Researcher: The target is a RelE/ParE family toxin from a type II toxin-antitoxin system of Bacteroidota: MVYAITFRDKVIKSLMKINEPFYSAIKKQIYDLADNPRPQGYRKLKGRKGYRIRVGDYRVIYEIFDHVLLIEVVDLGHRKDIYD

The starting antibody Fv is: VH: QVQLQQSDAELVKPGASVKISCKASGYKISSISMHWAKQKPEQGLEWIGYIYAFDGFTKYNEKFKGKATLTADKSSSTAYMQLNSLTSEDSAVYFCKRGYHHHWGQGTTLTVSS VL: DIQMTQSPASLSVSVGETVTITCRASENIKNNLAWYQQKQGKSPQLLVYAADKLADGVPSRFSGSGSGTQYSLKINSLQSEDFGSYYCQHVSRKHQTFGGGTRLEIK

Computed backbone of the complex, before any changes:
């Protein structure tokens, strides 16, 4: 099944601050979720709703709504910055 | 409330170009794809392509590569479709639509006079 | 590219009848199919997505079914406001293809 992808504002703002080559790499992995929302290397988060994929030192946090075929990208950050 | 407002009908000469606009309100245009479709009178719908406004990422139906160019301006919340080298076969109603919830613009009628 | 064959092209029916419109895909589209209603002079409106999921606000007399290459839209107890054109659409990230449409006319 193919999923629609939507972005929260803070994700767009964070993404626009990331330089190449990571900017394009992160976008490609996010857009690829439309075809496969649970790709190799994904993890379900503990203690909160959502899933995580890694692109280099970055983590993309997203939620899957299978009943409406929607993915919401809810957070993006450098792995050192998302411990809190 | 989501609304997609398209530009007014166009009457143009063969060989010209036209740029059709689609202004989004009620949501942020950068958050999801914007699609475009063509409908000739008394005929079916054809998908043209889509764009993500925040980064300009596009995907086109092969039939429309070279015919249509999709752009977007985040600051004005407006998506655009330019159609080049117009012929009578391009006369149609053109729609924009949001990629989720399938909200559609009202349509823009293009008439290419021979 | 994926071809969508929609039938019938037109249909004359009376209020209260049950109507079935079909779409056939040239390959397995894995339920990535939507149905739209379009009234004359208006934009299309979503009825069904993911082959069988009813869009918000759509009356329950509409239903979608099917899998693989064969899909159907059913309208139970047709109402006067149901006349118009109907389209199926295959939706994928790489390709989107509409069926040829079905004009539903009052008999």
């Amino acid at each position: 099944m193919v999923y629609a992808i939507t972005f929260r504002d803070k994700v767009i703002k964070s993404l626009m601050k990331i330089n190449e080559p990571f900017y394009s790499a992160i976008k490609k992995q996010i857009y690829d979720l439309a075809d496969n929302p649970r790709p190799q290397g994904y993890r379900k988060l503990k203690g909160r709703k959502g899933y995580r994929i890694r692109v280099g030192d970055y983590r993309v946090i997203y939620e899957i709504f299978d009943h409406v075929l929607l993915i919401e990208v809810v957070d993006l950050g450098h792995r050192k910055d998302i411990y809190d | 409330q989501v609304q997609l407002q398209q530009s007014d009908a166009e009457l143009v000469k063969p060989g010209a170009s036209v740029k059709i606009s689609c202004k989004a309100s009620g949501y942020k245009i950068s958050s999801i794809s914007m699609h475009w479709a063509k409908q000739k009178p008394e005929q079916g719908l054809e998908w043209i392509g889509y764009i993500y406004a925040f980064d300009g990422f596009t995907k086109y139906n092969e039939k429309f590569k070279g015919k249509a160019t999709l752009t977007a301006d985040k600051s004005s919340s407006t998506a655009y479709m330019q159609l080049n080298s117009l012929t009578s076969e391009d006369s149609a109603v053109y729609f924009c639509k949001r990629g989720y919830h399938h909200h559609w613009g009202q349509g823009t009628t293009l008439t290419v006079s021979s | 590219d994926i071809q969508m064959t929609q039938s019938p092209a037109s249909l004359s029916v009376s209020v209260g009848e049950t109507v079935t419109i079909t779409c056939r895909a040239s390959e397995n589209i894995k339920n990535n199919l939507a149905w739209y209603q379009q009234k004359q002079g208006k934009s299309p409106q979503l009825l069904v997505y993911a082959a069988d999921k009813l869009a918000d606000g759509v009356p329950s007399r509409f239903s979608g079914s099917g899998s693989g290459t064969q899909y159907s839209l059913k309208i139970n107890s047709l109402q006067s406001e149901d006349f118009g054109s109907y389209y199926c659409q295959h939706v994928s990230r790489k390709h989107q293809t509409f069926g040829g449409g079905t004009r539903l006319e009052i008999k």

Where does it sit?

Modeller: VH meets the strand around A4 to F7 and helical residues including I12, L15, M16, K27 and Y31. VL meets M1, V2 and the patch from D32 to D35. Antibody residues carry VH or VL and are numbered sequentially along each chain; the others are the target's. All structures and binding effects here are model predictions, and experiments might show otherwise.

Researcher: Would VH Y52I outcompete the starting design?

Modeller: No, it is predicted to lose by a wide margin. In CDR-H2, the tyrosine rests against F7 and Y31. With isoleucine, the model cannot place the complex reliably. A short branched chain may be a poor partner for those aromatic rings.

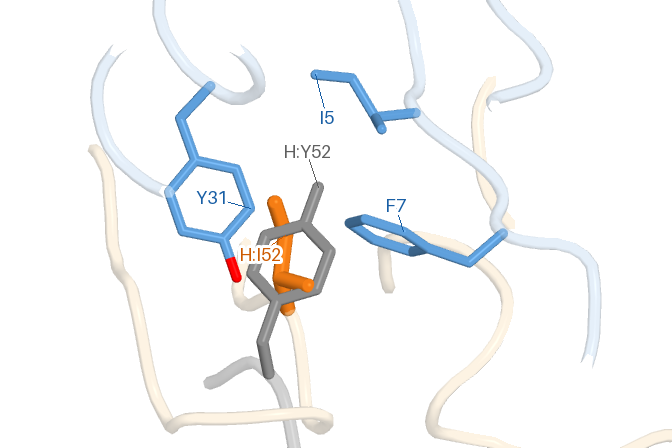
VH Y52I near I5, F7 and Y31, with the old side chain gray, the new one orange and target residues blue. Here and below, any dashes link polar atoms that lie close in one sampled model; some don't hold up in repeat predictions, and the text doesn't count them.

Researcher: Is VH Y52W worth synthesizing for tighter binding?

Modeller: Likely so: the predicted gain is large, and it becomes the incumbent. Tryptophan keeps F7 and Y31 and also reaches I5, so its broader ring probably covers this hydrophobic patch more fully. The improvement comes despite VH K28 losing its salt bridge to D9.

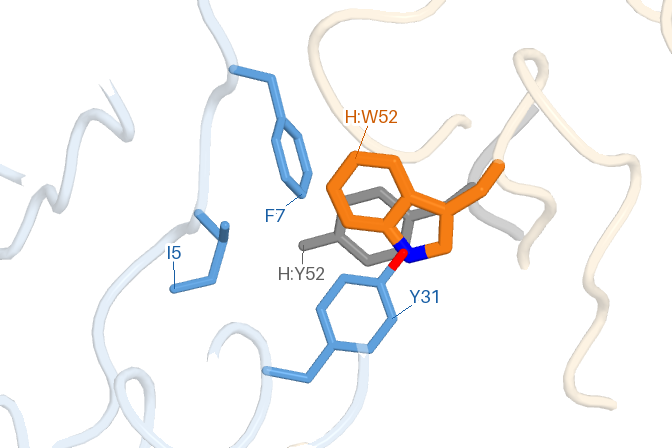
VH Y52W beside I5, F7 and Y31.

Researcher: Might VL V91L bind more poorly than the incumbent?

Modeller: Yes, poorer binding is expected. Valine in CDR-L3 sits against V2, whereas leucine only grazes it. The longer side chain seems to fit this spot less well, although both are hydrophobic.

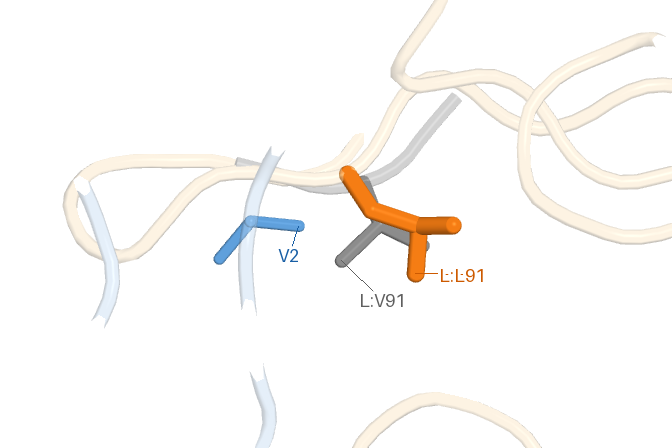
VL V91L beside V2.

Researcher: What does VH Y100S do to the strength of the complex?

Modeller: It weakens it greatly in the prediction. The CDR-H3 tyrosine lies over V2 and A4, while serine hardly brushes that stretch. Several VL contacts go too, so the ring may help seat the whole Fv.

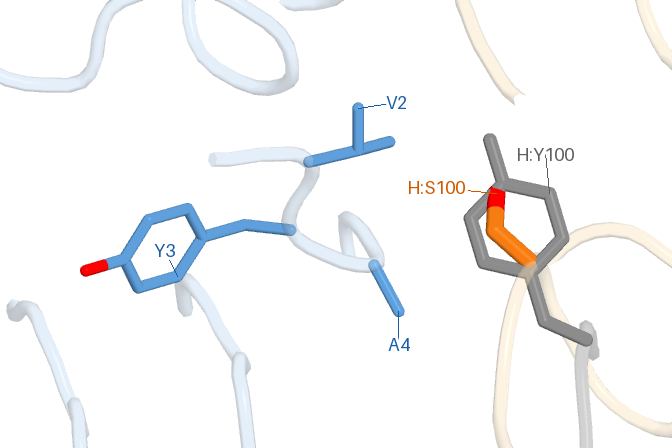
VH Y100S with V2, Y3 and A4.

Researcher: Would VH S31T bind less well than the incumbent?

Modeller: Yes, it is modelled as weaker. This CDR-H1 serine forms a backbone-to-backbone hydrogen bond with F7. Threonine keeps it, adds a backbone hydrogen bond to T6 and nestles against F7, and the VH K28 bridge to D9 returns. Those gains don't explain the decline.

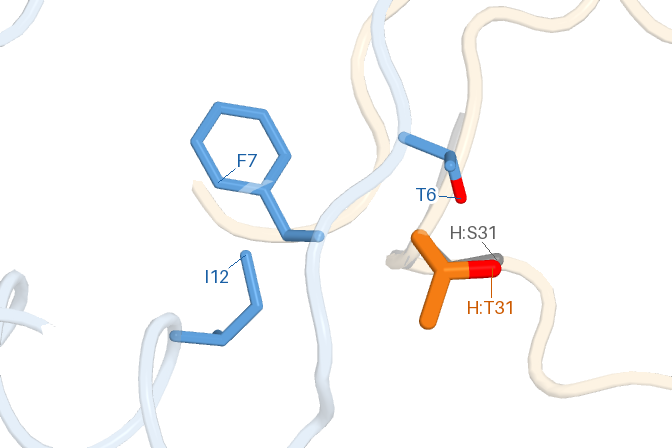
VH S31T near T6, F7 and I12.

Researcher: Suppose someone swaps in VL K53R. Is that an upgrade?

Modeller: Yes, a predicted upgrade, and it joins VH W52 in the incumbent. The CDR-L2 lysine scarcely reaches H67. Arginine hydrogen-bonds to the backbone of D66 and H67 and leans on L69. Its guanidinium group spreads donors over a wider span, which probably suits that loop's carbonyls.

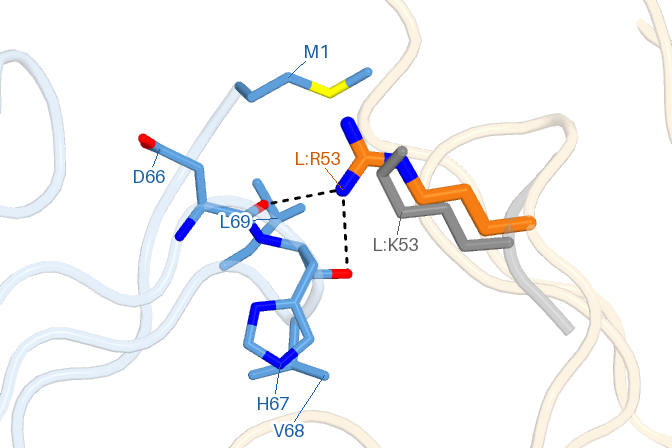
VL K53R with M1, D66, H67, V68 and L69.

Researcher: Would VL R93K outcompete the incumbent?

Modeller: No, it would plausibly lose heavily. Both side chains form salt bridges from CDR-L3 to D32 and D35, but lysine gives up the contact with A34, and VL R53 loses its hold on H67 and L69. Positive charge alone seems insufficient; arginine's flat, broad tip may matter too.

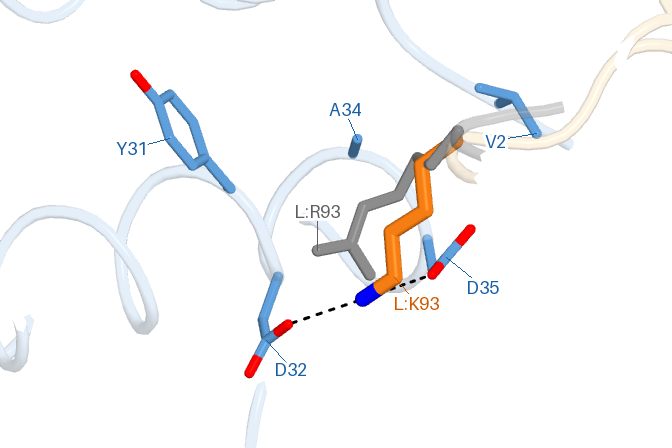
VL R93K with V2, Y31, D32, A34 and D35.

Researcher: If I want tighter binding, should I make VH Y100F?

Modeller: No, it probably binds worse. Phenylalanine keeps V2 and A4 and adds Y3, but VL N31 slips off M1 and VL R53 off H67 and L69. The ring appears to do part of the job, with the hydroxyl contributing something these contacts don't reveal.

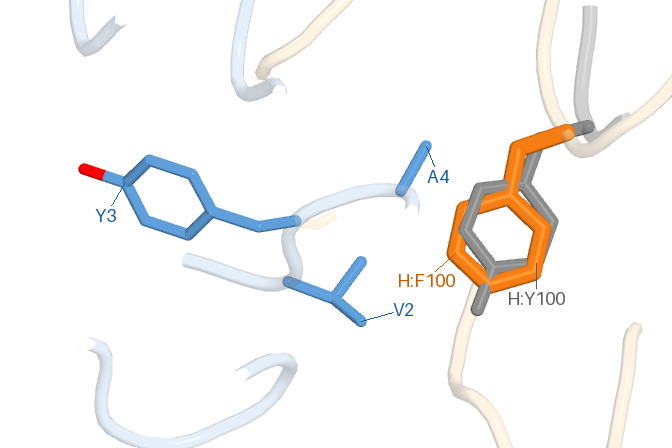
VH Y100F against V2, Y3 and A4.

Researcher: Should I expect poorer binding from VL V91M?

Modeller: Yes, much poorer binding is predicted. Valine only skims V2 in the current incumbent, and methionine makes fuller contact. However, VL N31 loses M1, VL N32 loses V2, and VL R53 loses its bond to H67. The longer chain may nudge the target's N-terminus out of place.

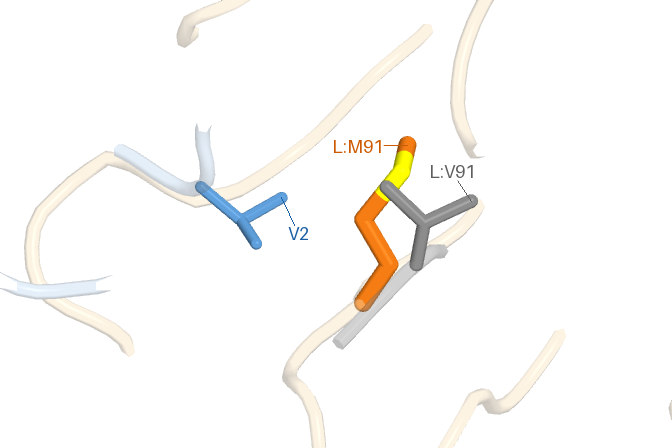
VL V91M beside V2.

Researcher: How does VH F57D affect the strength of the complex?

Modeller: It is computed to strengthen it, and this mutant becomes the incumbent. The CDR-H2 phenylalanine makes little contact with K27, while aspartate forms a salt bridge with it. A carboxylate is a natural partner for lysine, which likely explains the gain. VH Y100 also acquires a hydrogen bond to the Y3 backbone.

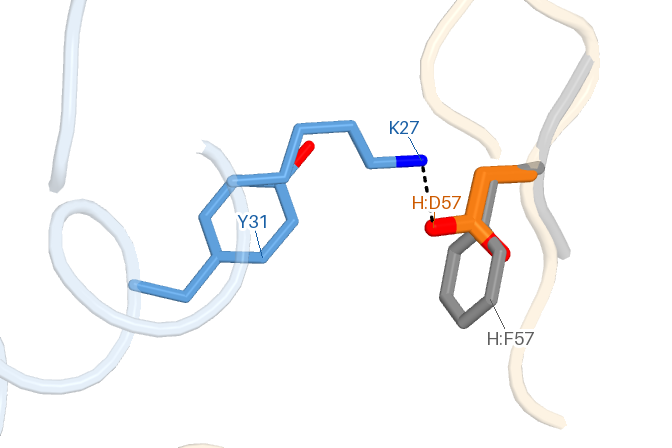
VH F57D near K27 and Y31.

Researcher: Would VL A50M hold the target less well?

Modeller: Yes, less well, by prediction. The CDR-L2 alanine touches M1, and methionine extends to L69 as well. But VH Y100 loses Y3, hydrogen bond included, and VL N31 loses M1. The added bulk may disturb more than it contributes.

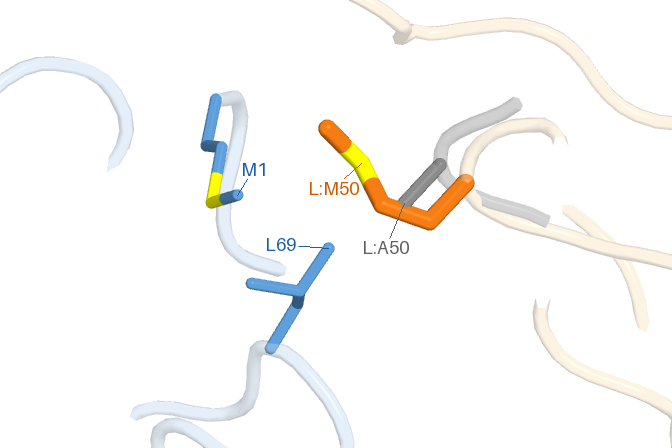
VL A50M with M1 and L69.

Researcher: Would swapping in VL N31D be an upgrade?

Modeller: No, it is predicted to be a wash, so the incumbent stays. Asparagine and aspartate both lie against M1 from CDR-L1, and the new charge finds no salt-bridge partner.

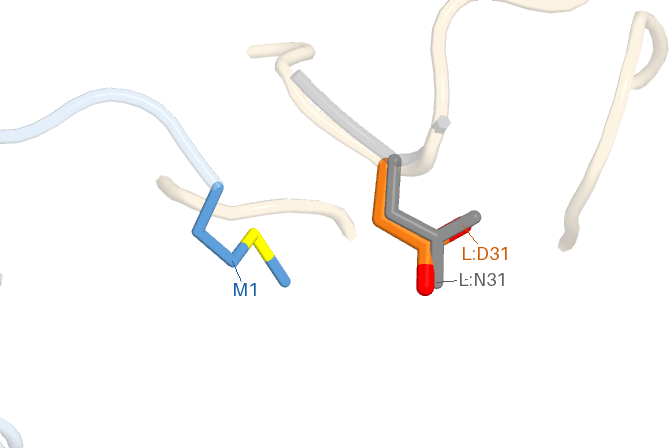
VL N31D beside M1.

Researcher: Could VL N31L outcompete the incumbent?

Modeller: Plausibly not; they look evenly matched in the model. Leucine also meets M1, while VL A50 loses touch with it. With amide, acid and hydrocarbon faring alike, this position seems tolerant.

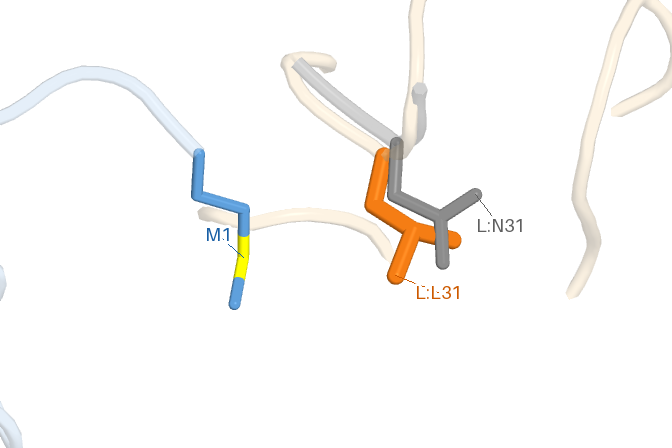
VL N31L beside M1.

Researcher: Is VH I32F worth making for tighter binding?

Modeller: No, it likely binds more weakly. Isoleucine in CDR-H1 rests on T6; phenylalanine adds L70, and VH S31 and VH K28 gain polar contacts. Yet VH Y100 and VL N32 lose their hydrogen bonds to the Y3 and V2 backbone. The larger ring may shift the Fv at the expense of its grip on the N-terminus.

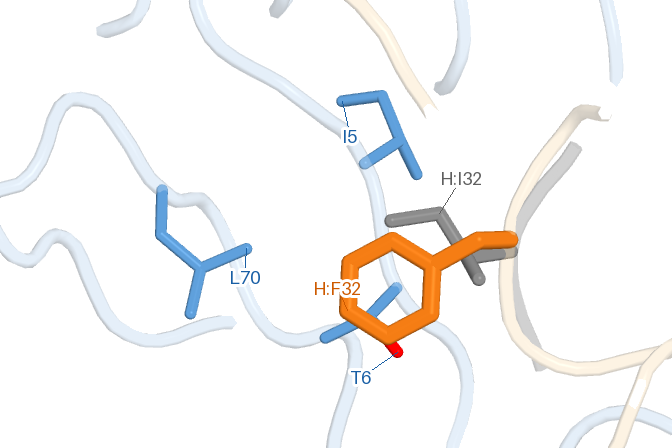
VH I32F with I5, T6 and L70.

Researcher: Might VH S31A bind more poorly?

Modeller: No, predicted binding is similar, and serine stays. Alanine keeps the backbone hydrogen bond with F7, which needs no side-chain hydroxyl. Taken with the threonine mutant, this suggests that small size matters here.

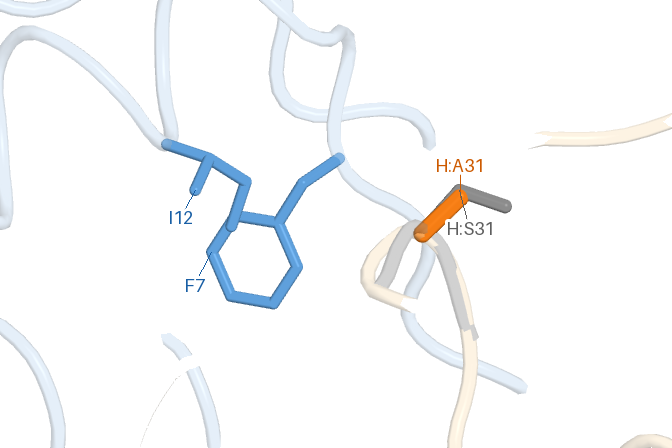
VH S31A near F7 and I12.

Researcher: What does VH Y100T do to the complex?

Modeller: It is expected to weaken it sharply. Tyrosine now covers V2, Y3 and A4 and bonds to the Y3 backbone; threonine retains only a faint touch on A4. As with serine, a hydroxyl apparently achieves little without the ring's reach and surface.

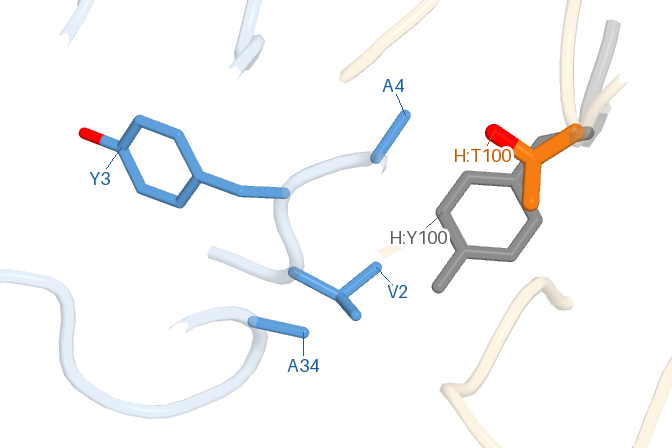
VH Y100T with V2, Y3, A4 and A34.

Researcher: Would VL V91P bind less well than the incumbent?

Modeller: Yes, far less well in the model. Proline meets V2 as valine does, but VH Y100 loses its bond to Y3 and VL N31 loses M1. Proline's constrained backbone may reshape CDR-L3. Since leucine and methionine also fall short, valine's particular shape seems important.

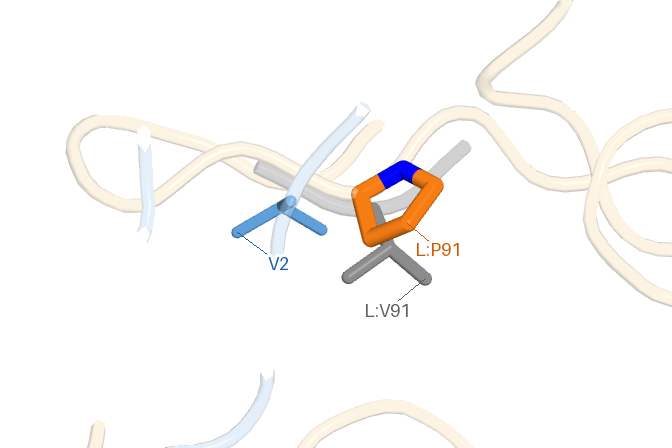
VL V91P beside V2.

Researcher: Suppose VL Y49L goes in. Is that an upgrade?

Modeller: No, the prediction is about level, so it isn't kept. This framework tyrosine contacts V68 and L69 and hydrogen-bonds to the H67 backbone. Leucine keeps the hydrophobic contacts without that bond, suggesting they are the main contribution.

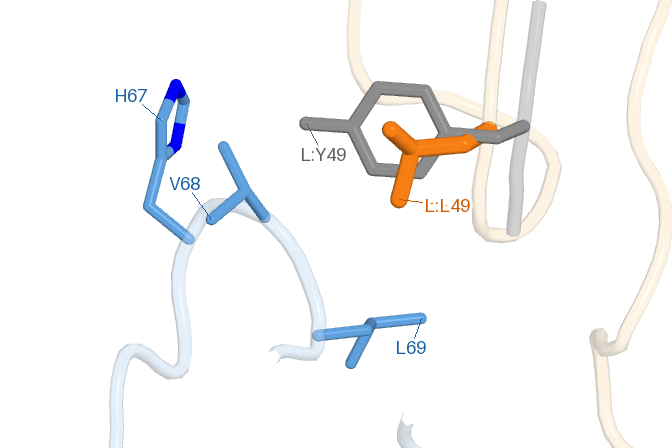
VL Y49L with H67, V68 and L69.

Researcher: Which design comes out best overall?

Modeller: The one carrying VH Y52W, VH F57D and VL K53R. It is predicted to bind far better than the start, with a confidently modelled interface: VH: QVQLQQSDAELVKPGASVKISCKASGYKISSISMHWAKQKPEQGLEWIGYIWAFDGDTKYNEKFKGKATLTADKSSSTAYMQLNSLTSEDSAVYFCKRGYHHHWGQGTTLTVSS VL: DIQMTQSPASLSVSVGETVTITCRASENIKNNLAWYQQKQGKSPQLLVYAADRLADGVPSRFSGSGSGTQYSLKINSLQSEDFGSYYCQHVSRKHQTFGGGTRLEIK

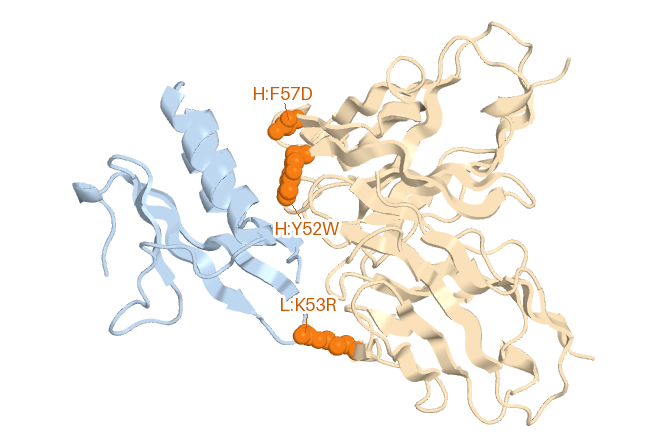
The final complex, with the target pale blue, the Fv pale orange and side chains that differ from the start as orange spheres.

Researcher: So what does this target want from a binder?

Modeller: The predictions favor aromatic cover for its hydrophobic surfaces: tryptophan at VH 52 over I5, F7 and Y31, and tyrosine at VH 100 along V2 to A4. VH F54 also contacts F7, I12, L15 and M16, though no mutant tests it.

Around these, they favor matched polar groups: aspartate at VH 57 joining VH D55 at K27, arginine at VL 93 for D32 and D35, and arginine at VL 53 for the backbone of D66 and H67.

They also favor keeping valine at VL 91, alanine at VL 50, isoleucine at VH 32 and serine or alanine at VH 31. VL 31 looks permissive, and VL 49 accepts leucine.

They argue against shrinking the aromatics at VH 52 and VH 100, replacing either arginine with lysine, putting proline at VL 91, or adding bulk beside the target's N-terminal stretch, where a new contact often comes with losses elsewhere.